# Side-chain swaps in a nanobody against phosphoribosyl-ATP pyrophosphatase

The target is phosphoribosyl-ATP pyrophosphatase from Planctomycetota.

Target sequence: MSQPREILESLERVVWERKNAPSEKSYTSRLFSEGVPAIGAKVTEEAGELVEAAARESVERVVCEAADLLYHMLVLLAFRAVPLSRVEDELARRFGISGLAEKASRTDTAGIGQSAGGKNDCSK

Starting nanobody, numbered sequentially along the chain: QVQLQESGGGLVQAGGSLRLSCAASGNTSRILIMGWYRQAPGKEREFVAGIYVNGLTIYADSVKGRFTISRDNAKNTVYLQMNSLKPEDTAVYYCAVIRSPGRGSIEIYVYWGQGTQVTVSS

A model of the two together, with the target as the first chain:
């Protein structure tokens, strides 16, 4: 059984494969060909749908919309050649994990945040 | 299906201004972004400006500070105010709309206008 972290890393690899070896029938390849306007449109849409789901829909819908948002964030990062690990490093810095270690010159305390989910059908 | 009608192109001297309009009709539900692309002779089409449904705007670096995109939601119309025009802005300008077919869809639909010529003489 894959760990949640391994699933995100696997998804990131698939996204980078689509960037580097485009297929005209691939949704992700179409996003890369259209660039930030299209990818940003999906990130913005999924963020709004996540907020709406949290406000007035089921937990299952929240999970689906969060997964959709996370996927499109990975596409946007890949478009700019930014690996997910750089985002994780910045989060660790903000929450004091890396900063505490640097300031104290002590054991590595970096935590890696986990996103919810696996892939599910997000229809109602 | 979305139909896009551009207008406002023409010939203008460098330093001048033009305002492009693009009216969207047909199935305008779930439009995510409306915007403009341009294509100069012998070059690839490039993004110029876009406005998301939430009002956020994005611009190509080459037009920032000179071009302003805006939208009239009641008319499903997007405008591009182009100021301080330069000869390198000469191109066919295409209106574009990206819409989502529905929630849970992993598709986007991109619609293009027929284009309007902008020519900036030196």
């Amino acid at each position: 059984m894959s760990q949640p972290r391994e699933i995100l890393e696997s998804l990131e690899r698939v996204v980078w494969e689509r960037k580097n070896a485009p297929s005209e029938k691939s949704y992700t390849s179409r996003l890369f060909s259209e660039g930030v306007p299209a990818i940003g449109a999906k990130v913005t849409e999924e963020a709004g749908e996540l907020v709406e789901a949290a406000a007035r829909e089921s937990v299952e819908r929240v999970v689906c919309e969060a997964a959709d948002l996370l996927y499109h964030m990975l596409v946007l990062l890949a478009f700019r050649a930014v690996p997910l690990s750089r985002v994780e490093d910045e989060l660790a810095r903000r929450f004091g994990i890396s900063g505490l270690a640097e300031k104290a010159s002590r054991t590595d305390t970096a935590g890696i945040g986990q996103s919810a989910g696996g892939k599910n059908d997000c229809s109602k | 299906q979305v139909q896009l009608q551009e207008s406002g192109g023409g010939l203008v001297q460098a330093g001048g201004s033009l305002r492009l309009s693009c009216a969207a009709s047909g199935n305008t539900s779930r439009i995510l972004i409306m915007g403009w692309y341009r294509q100069a002779p012998g070059k690839e089409r490039e993004f110029v400006a876009g406005i998301y449904v939430n009002g956020l705007t994005i611009y190509a670096d080459s037009v920032k500070g000179r071009f302003t995109i805006s939208r009239d939601n009641a008319k499903n119309t997007v405008y591009l105010q182009m100021n301080s025009l330069k000869p390198e802005d000469t191109a066919v300008y295409y209106c574009a709309v990206i819409r989502s077919p529905g929630r849970g869809s992993i598709e986007i639909y991109v619609y293009w206008g027929q284009g309007t010529q902008v020519t900036v003489s030196s």

All structures and binding effects described here are computed predictions rather than measurements.

## 1. Tyr52Asn + Ser100Asp

With Tyr52Asn + Ser100Asp, predicted affinity falls far below that of the starting nanobody, which remains the reference, meaning the best design so far. The binder's Tyr52, in CDR2, hydrogen-bonds to the backbone of target Val36 and rests against Gly40 and Ala41. Its Ser100, in CDR3, only grazes target Lys42 and Glu45. The variant cannot be placed reliably on the target. Losing the aromatic ring is a plausible cause, but the effects of the two swaps cannot be separated.

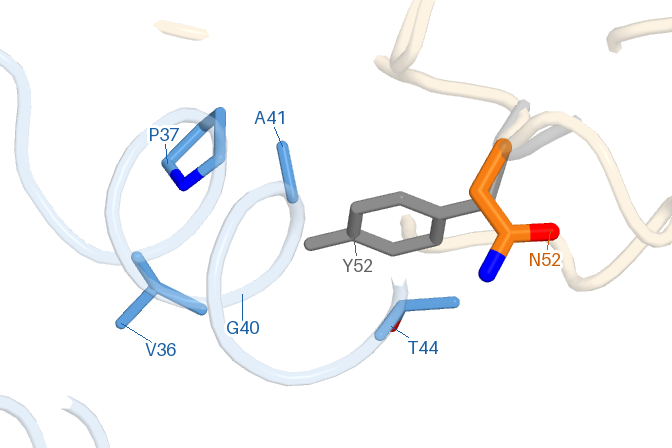
Tyr52Asn is laid onto the earlier design's pose near target Val36, Pro37, Gly40, Ala41 and Thr44, with the old side chain gray, the new one orange and target residues blue. These views use one predicted model apiece and draw its polar contacts as dashes; the discussion ignores those that don't recur across predictions.

## 2. Ser100Asn

Ser100Asn alone ranks worse than the reference. Asparagine is a somewhat larger neutral polar residue, replacing a serine at the edge of contact with target Lys42 and Glu45. No dependable binding pose emerges, and the serine's faint contacts do not explain why.

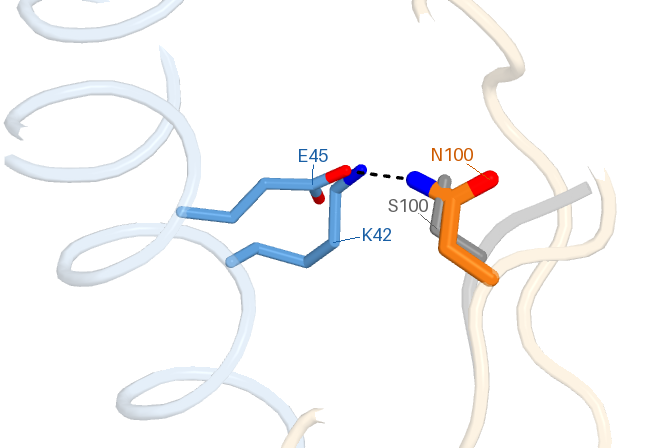
Ser100Asn is shown beside target Lys42 and Glu45.

## 3. Ile98Leu + Ser105Asp

The CDR3 pair Ile98Leu + Ser105Asp gives a poorer predicted binder. In the reference, Ile98 sits against target Ala38, while Ser105 just brushes target Lys42. Leucine moves the branch point of a hydrophobic side chain, and aspartate adds a negative charge. Either could be responsible, and the variant's placement is too uncertain to tell.

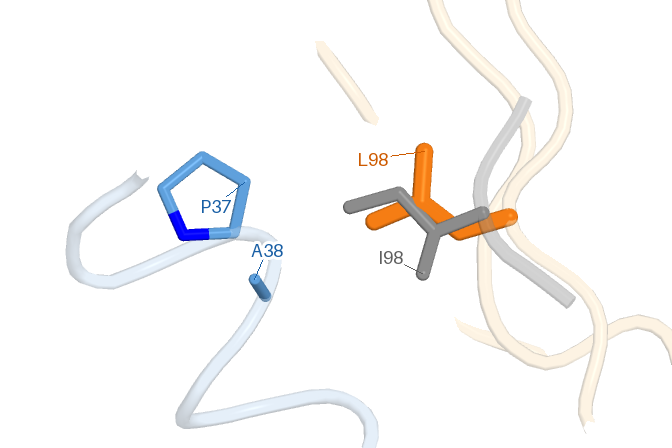
Ile98Leu appears with target Pro37 and Ala38.

## 4. Ser100Arg

Ser100Arg is predicted to bind much more weakly, and it yields no trustworthy pose. The binder's position 100 lies near both target Lys42 and Glu45, so a positive charge faces a possible repulsion as well as a possible partner. The long arginine may crowd the site or come too close to the lysine.

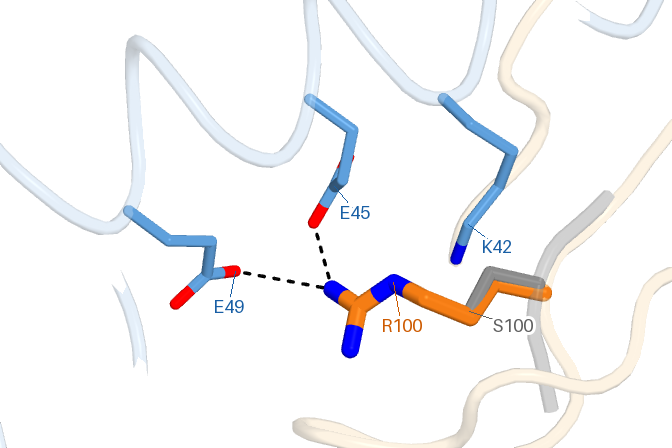
Ser100Arg is drawn with target Lys42, Glu45 and Glu49.

## 5. Ile33Ala

Ile33Ala, in CDR1, leaves predicted affinity about unchanged, and the reference stays. The isoleucine lies against target Pro37, whereas alanine makes only a glancing contact with target Ala41. Meanwhile the binder's Ile98 picks up contact with Pro37, which may make up for the shortened side chain.

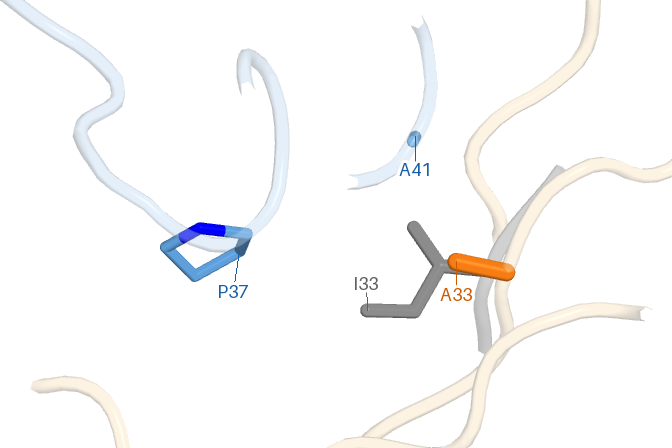
Ile33Ala is shown near target Pro37 and Ala41.

## 6. Ile106Met

Predicted affinity increases with Ile106Met, and this design becomes the reference. At this CDR3 position, isoleucine contacts only target Tyr27. Methionine keeps that contact and also reaches target Tyr71 and His72. Its longer, flexible side chain and polarizable sulfur suit aromatic surroundings, a likely reason for the gain. Elsewhere, the binder's Tyr52 adds a hydrogen bond to the backbone of target Pro37, and its Asn54 settles against target Thr44.

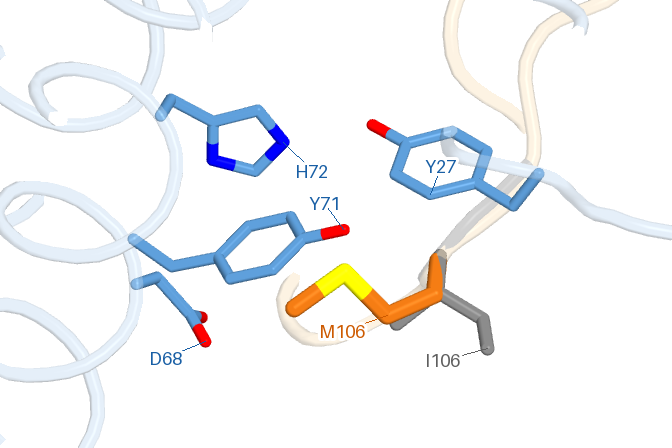
Ile106Met sits among target Tyr27, Asp68, Tyr71 and His72.

## 7. Tyr52Arg

Tyr52Arg ranks far worse than the new reference, with no reliable placement on the target. The tyrosine hydrogen-bonds to the backbone of target Val36 and Pro37 and covers Pro37, Gly40 and Ala41. Glycine and alanine leave a shallow patch on a helix, well suited to a flat ring. Arginine can donate hydrogen bonds too, but is probably too flexible and too highly charged for this nonpolar surface. This single swap shows that position 52 matters in its own right.

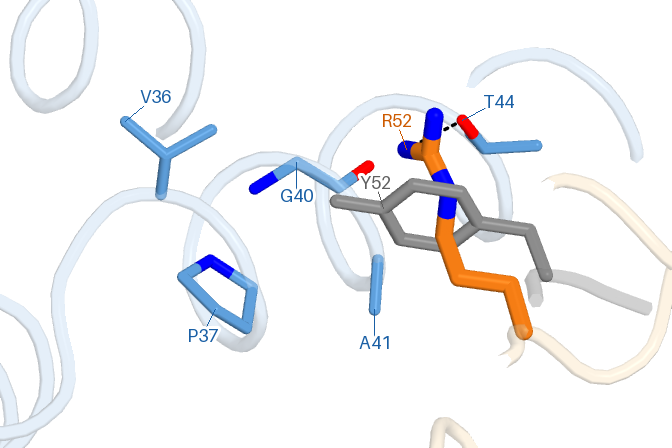
Tyr52Arg is drawn with target Val36, Pro37, Gly40, Ala41 and Thr44.

## 8. Ile108Val

The CDR3 swap Ile108Val is a poorer predicted binder. Isoleucine touches both target Leu31 and Lys42, while valine, one carbon shorter, retains only Lys42. The binder's Asn54 also loses touch with target Thr44. The missing hydrophobic contact with Leu31 is the most direct explanation, and it suggests that even a conservative swap can leave a side chain too short.

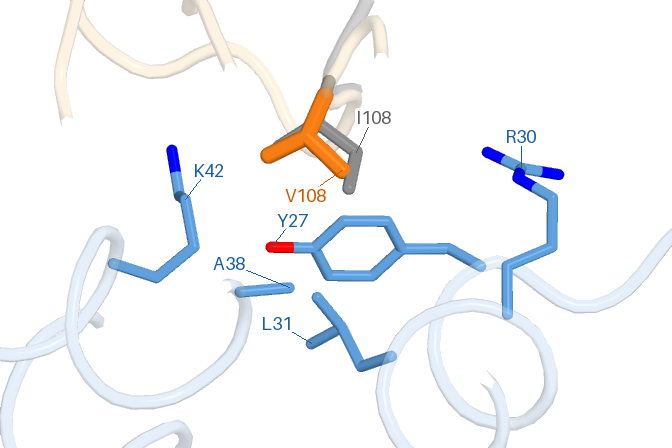
Ile108Val appears with target Tyr27, Arg30, Leu31, Ala38 and Lys42.

## 9. Arg103His + Ile108Gln

For Arg103His + Ile108Gln, predicted affinity decreases sharply and the pose becomes uncertain. The binder's Arg103, in CDR3, lies along target Glu49 and forms salt bridges with Glu57 and Glu65, despite the like charge of target Arg61 nearby. Histidine is shorter and mostly neutral, so it is unlikely to preserve those bridges. Glutamine, for its part, puts a polar amide where Ile108 meets target Leu31. Both changes could contribute.

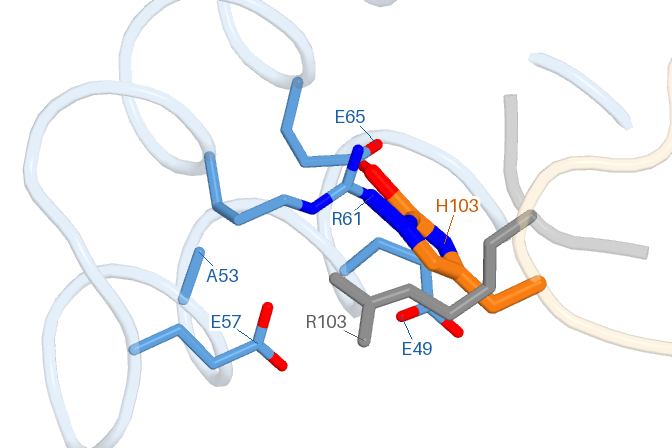
Arg103His is shown with target Glu49, Ala53, Glu57, Arg61 and Glu65.

## 10. Tyr52Gly + Arg103Ala

Tyr52Gly + Arg103Ala is predicted to bind far more weakly. Glycine removes the ring that covers target Pro37, Gly40 and Ala41, along with its hydrogen bonding, and alanine removes the charge that pairs with target Glu57 and Glu65. No convincing complex is found. Because position 52 is already known to be sensitive in these predictions, this design says little about Arg103 alone.

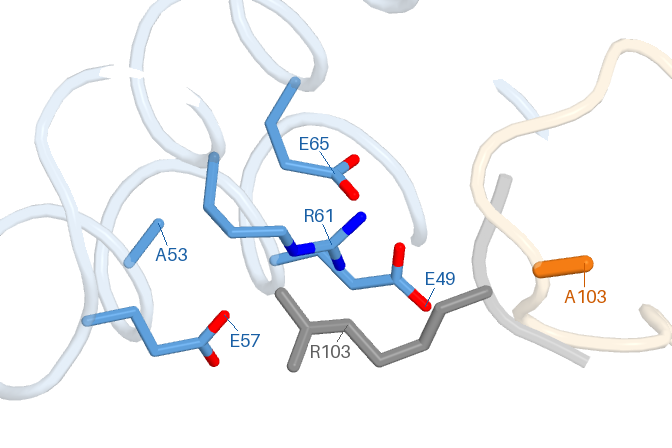
Arg103Ala is drawn near target Glu49, Ala53, Glu57, Arg61 and Glu65.

## 11. Ser105Thr

Ser105Thr ranks about level with the reference and is not carried forward. Serine and threonine both just skim target Lys42, so the extra methyl group seems to have little to do. The contact between binder Asn54 and target Thr44 disappears here too, which suggests that it contributes little.

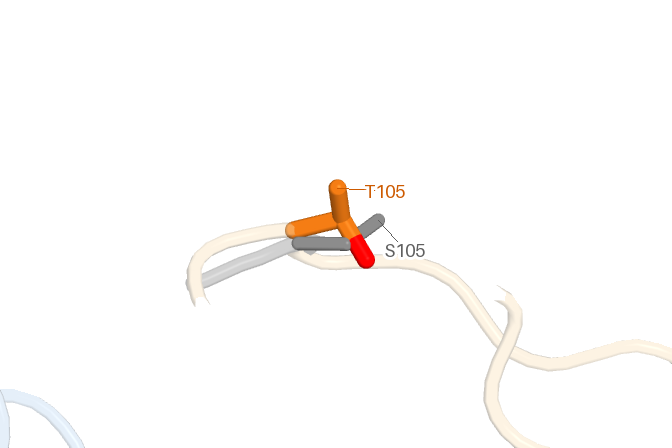
Ser105Thr is shown with no target residue close enough to draw.

## 12. Ile33Trp

Ile33Trp is predicted to bind more tightly and takes over as the reference. Isoleucine here contacts target Pro37 and Ala41. Tryptophan contacts Pro37 alone, and the binder's Ile98 joins it there. Binder Tyr52 loses its hydrogen bond to the Pro37 backbone, and Asn54 moves off target Thr44. The contacts therefore do not account for the gain on their own, though a broad aromatic face may cover a proline ring better than isoleucine does.

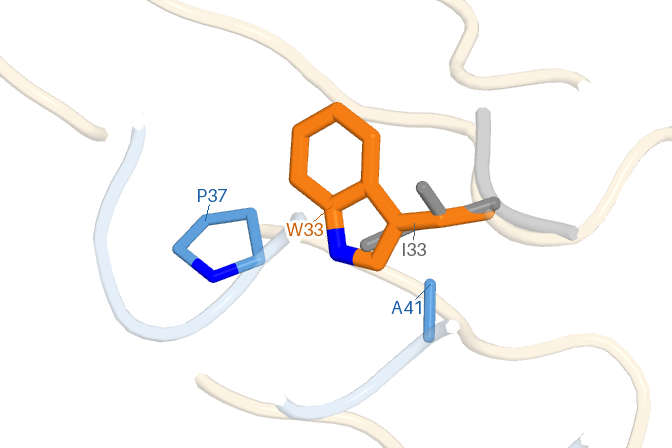
Ile33Trp appears beside target Pro37 and Ala41.

## 13. Trp33Ala

Predicted affinity decreases with Trp33Ala. Alanine gives up target Pro37 and scarcely reaches Ala41, and new contacts from binder Tyr52 and Asn54 to target Thr44 do not compensate. This agrees with design 5: alanine and isoleucine perform similarly at this position, and tryptophan outranks both. The benefit seems to come from the large ring rather than from merely touching Pro37.

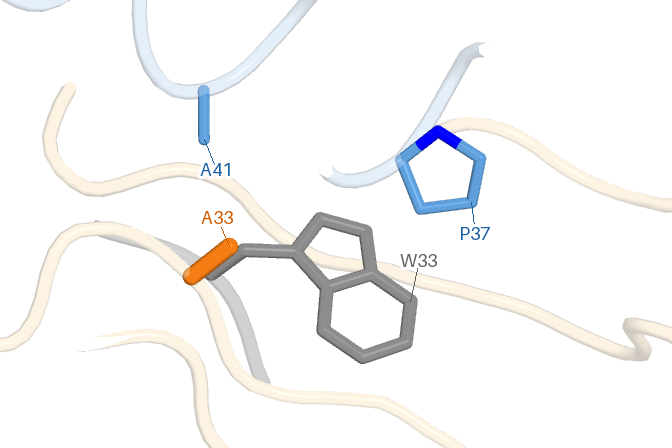
Trp33Ala is shown with target Pro37 and Ala41.

## 14. Met106Trp + Val110Lys

Met106Trp + Val110Lys makes no clear difference to predicted affinity, so neither swap is kept. Tryptophan preserves methionine's contacts with target Tyr27, Tyr71 and His72 and adds a hydrogen bond to Asp68. Lysine, also in CDR3, stays against target Glu34 as valine did and forms a salt bridge with it. New polar bonds may only repay the cost of displacing water, or one swap may offset the other.

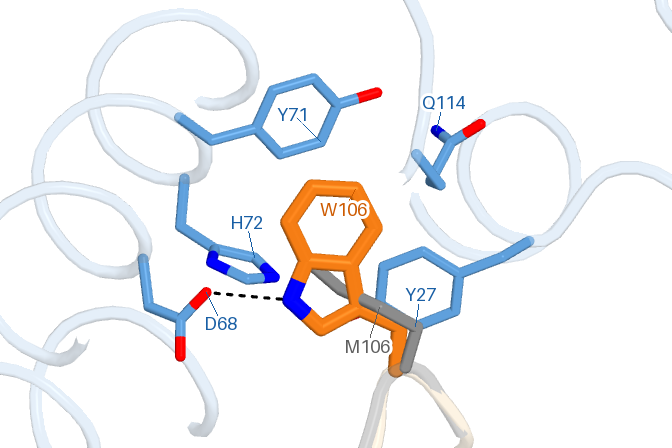
Met106Trp is drawn with target Tyr27, Asp68, Tyr71, His72 and Gln114.

## 15. Asn54Glu

The CDR2 swap Asn54Glu ranks worse. Asparagine makes only marginal contact with target Thr44, whereas glutamate hydrogen-bonds to it. That bond does not explain the decline. One possibility is that the added negative charge is unwelcome so close to target Glu45.

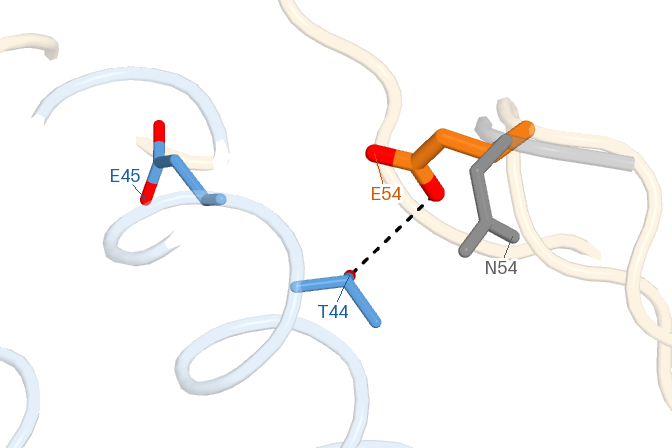
Asn54Glu sits near target Thr44 and Glu45.

## 16. Val53Arg + Ser100Asp

Val53Arg + Ser100Asp is a better predicted binder and becomes the reference. Val53, in CDR2, has no consistent target contact, while arginine reaches target Glu45 to form a salt bridge. Ser100, which by now hydrogen-bonds to Glu45, gives way to an aspartate that pairs with target Lys42. Neighboring opposite charges on the target helix thus each find a partner, although neither swap can be credited alone. Ser100Asp also appeared in design 1, so the loss there may owe more to Tyr52Asn.

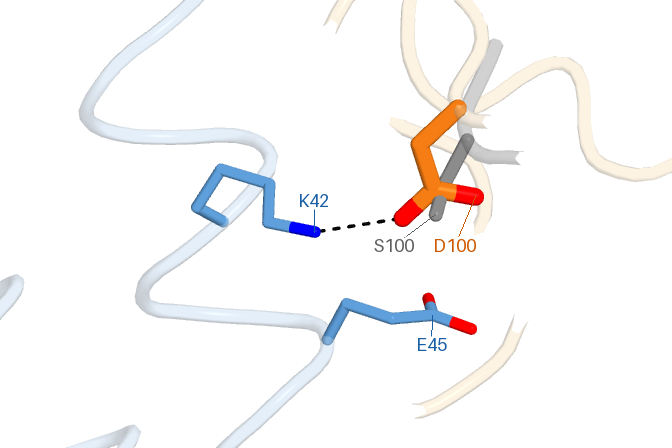
Ser100Asp is shown with target Lys42 and Glu45.

## 17. Arg53Lys

With Arg53Lys, predicted affinity holds roughly steady, and the reference keeps its arginine. Lysine forms the same salt bridge with target Glu45. A positive charge on a long side chain appears to be enough here, whichever residue supplies it.

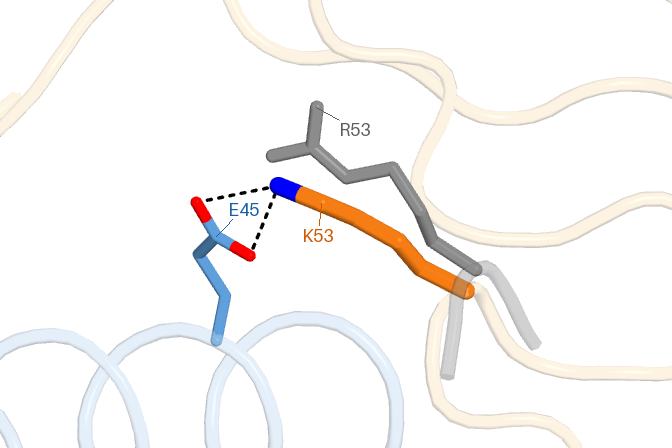
Arg53Lys is drawn beside target Glu45.

## The resulting nanobody

The best design overall is design 16, which carries Ile33Trp + Val53Arg + Ser100Asp + Ile106Met. It ranks far better than the starting nanobody, and its interface is predicted with confidence.

Final sequence: QVQLQESGGGLVQAGGSLRLSCAASGNTSRILWMGWYRQAPGKEREFVAGIYRNGLTIYADSVKGRFTISRDNAKNTVYLQMNSLKPEDTAVYYCAVIRDPGRGSMEIYVYWGQGTQVTVSS

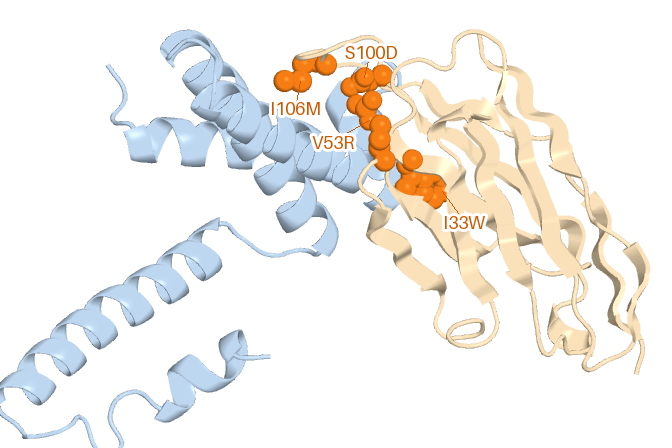
The whole final complex is shown with the target pale blue, the binder pale orange and the side chains that differ from the start as orange spheres.

## What this target wants from a binder

The predictions favor aromatic cover for the target's helical patch at Pro37, Gly40 and Ala41. The binder's Tyr52 lies across it and hydrogen-bonds to the backbone of target Val36, and every design that replaces this tyrosine ranks far worse. Tryptophan is the preferred residue tried at binder position 33, with Leu32 and Ile98 supplying further hydrophobic contact nearby.

In CDR3, they favor hydrophobic side chains with enough reach: methionine at 106 for target Tyr27, Tyr71 and His72, and isoleucine at 108 for target Leu31. Tryptophan at 106 appears tolerated, at least alongside Lys110.

They also favor matched charges, with arginine or lysine at binder position 53 facing target Glu45, together with aspartate at 100 facing target Lys42. The binder's Arg103 bridges to target Glu57 and Glu65 and looks worth keeping, though it is never changed alone. Two other charged residues go untested: binder Arg30 pairs with target Glu45 and Glu49, and binder Glu107 with the target's own Arg30.

The predictions argue against removing the ring at 52, shortening the side chain at 108, and placing asparagine or arginine at 100 or glutamate at 54. An added hydrogen bond or salt bridge does not by itself guarantee higher predicted affinity.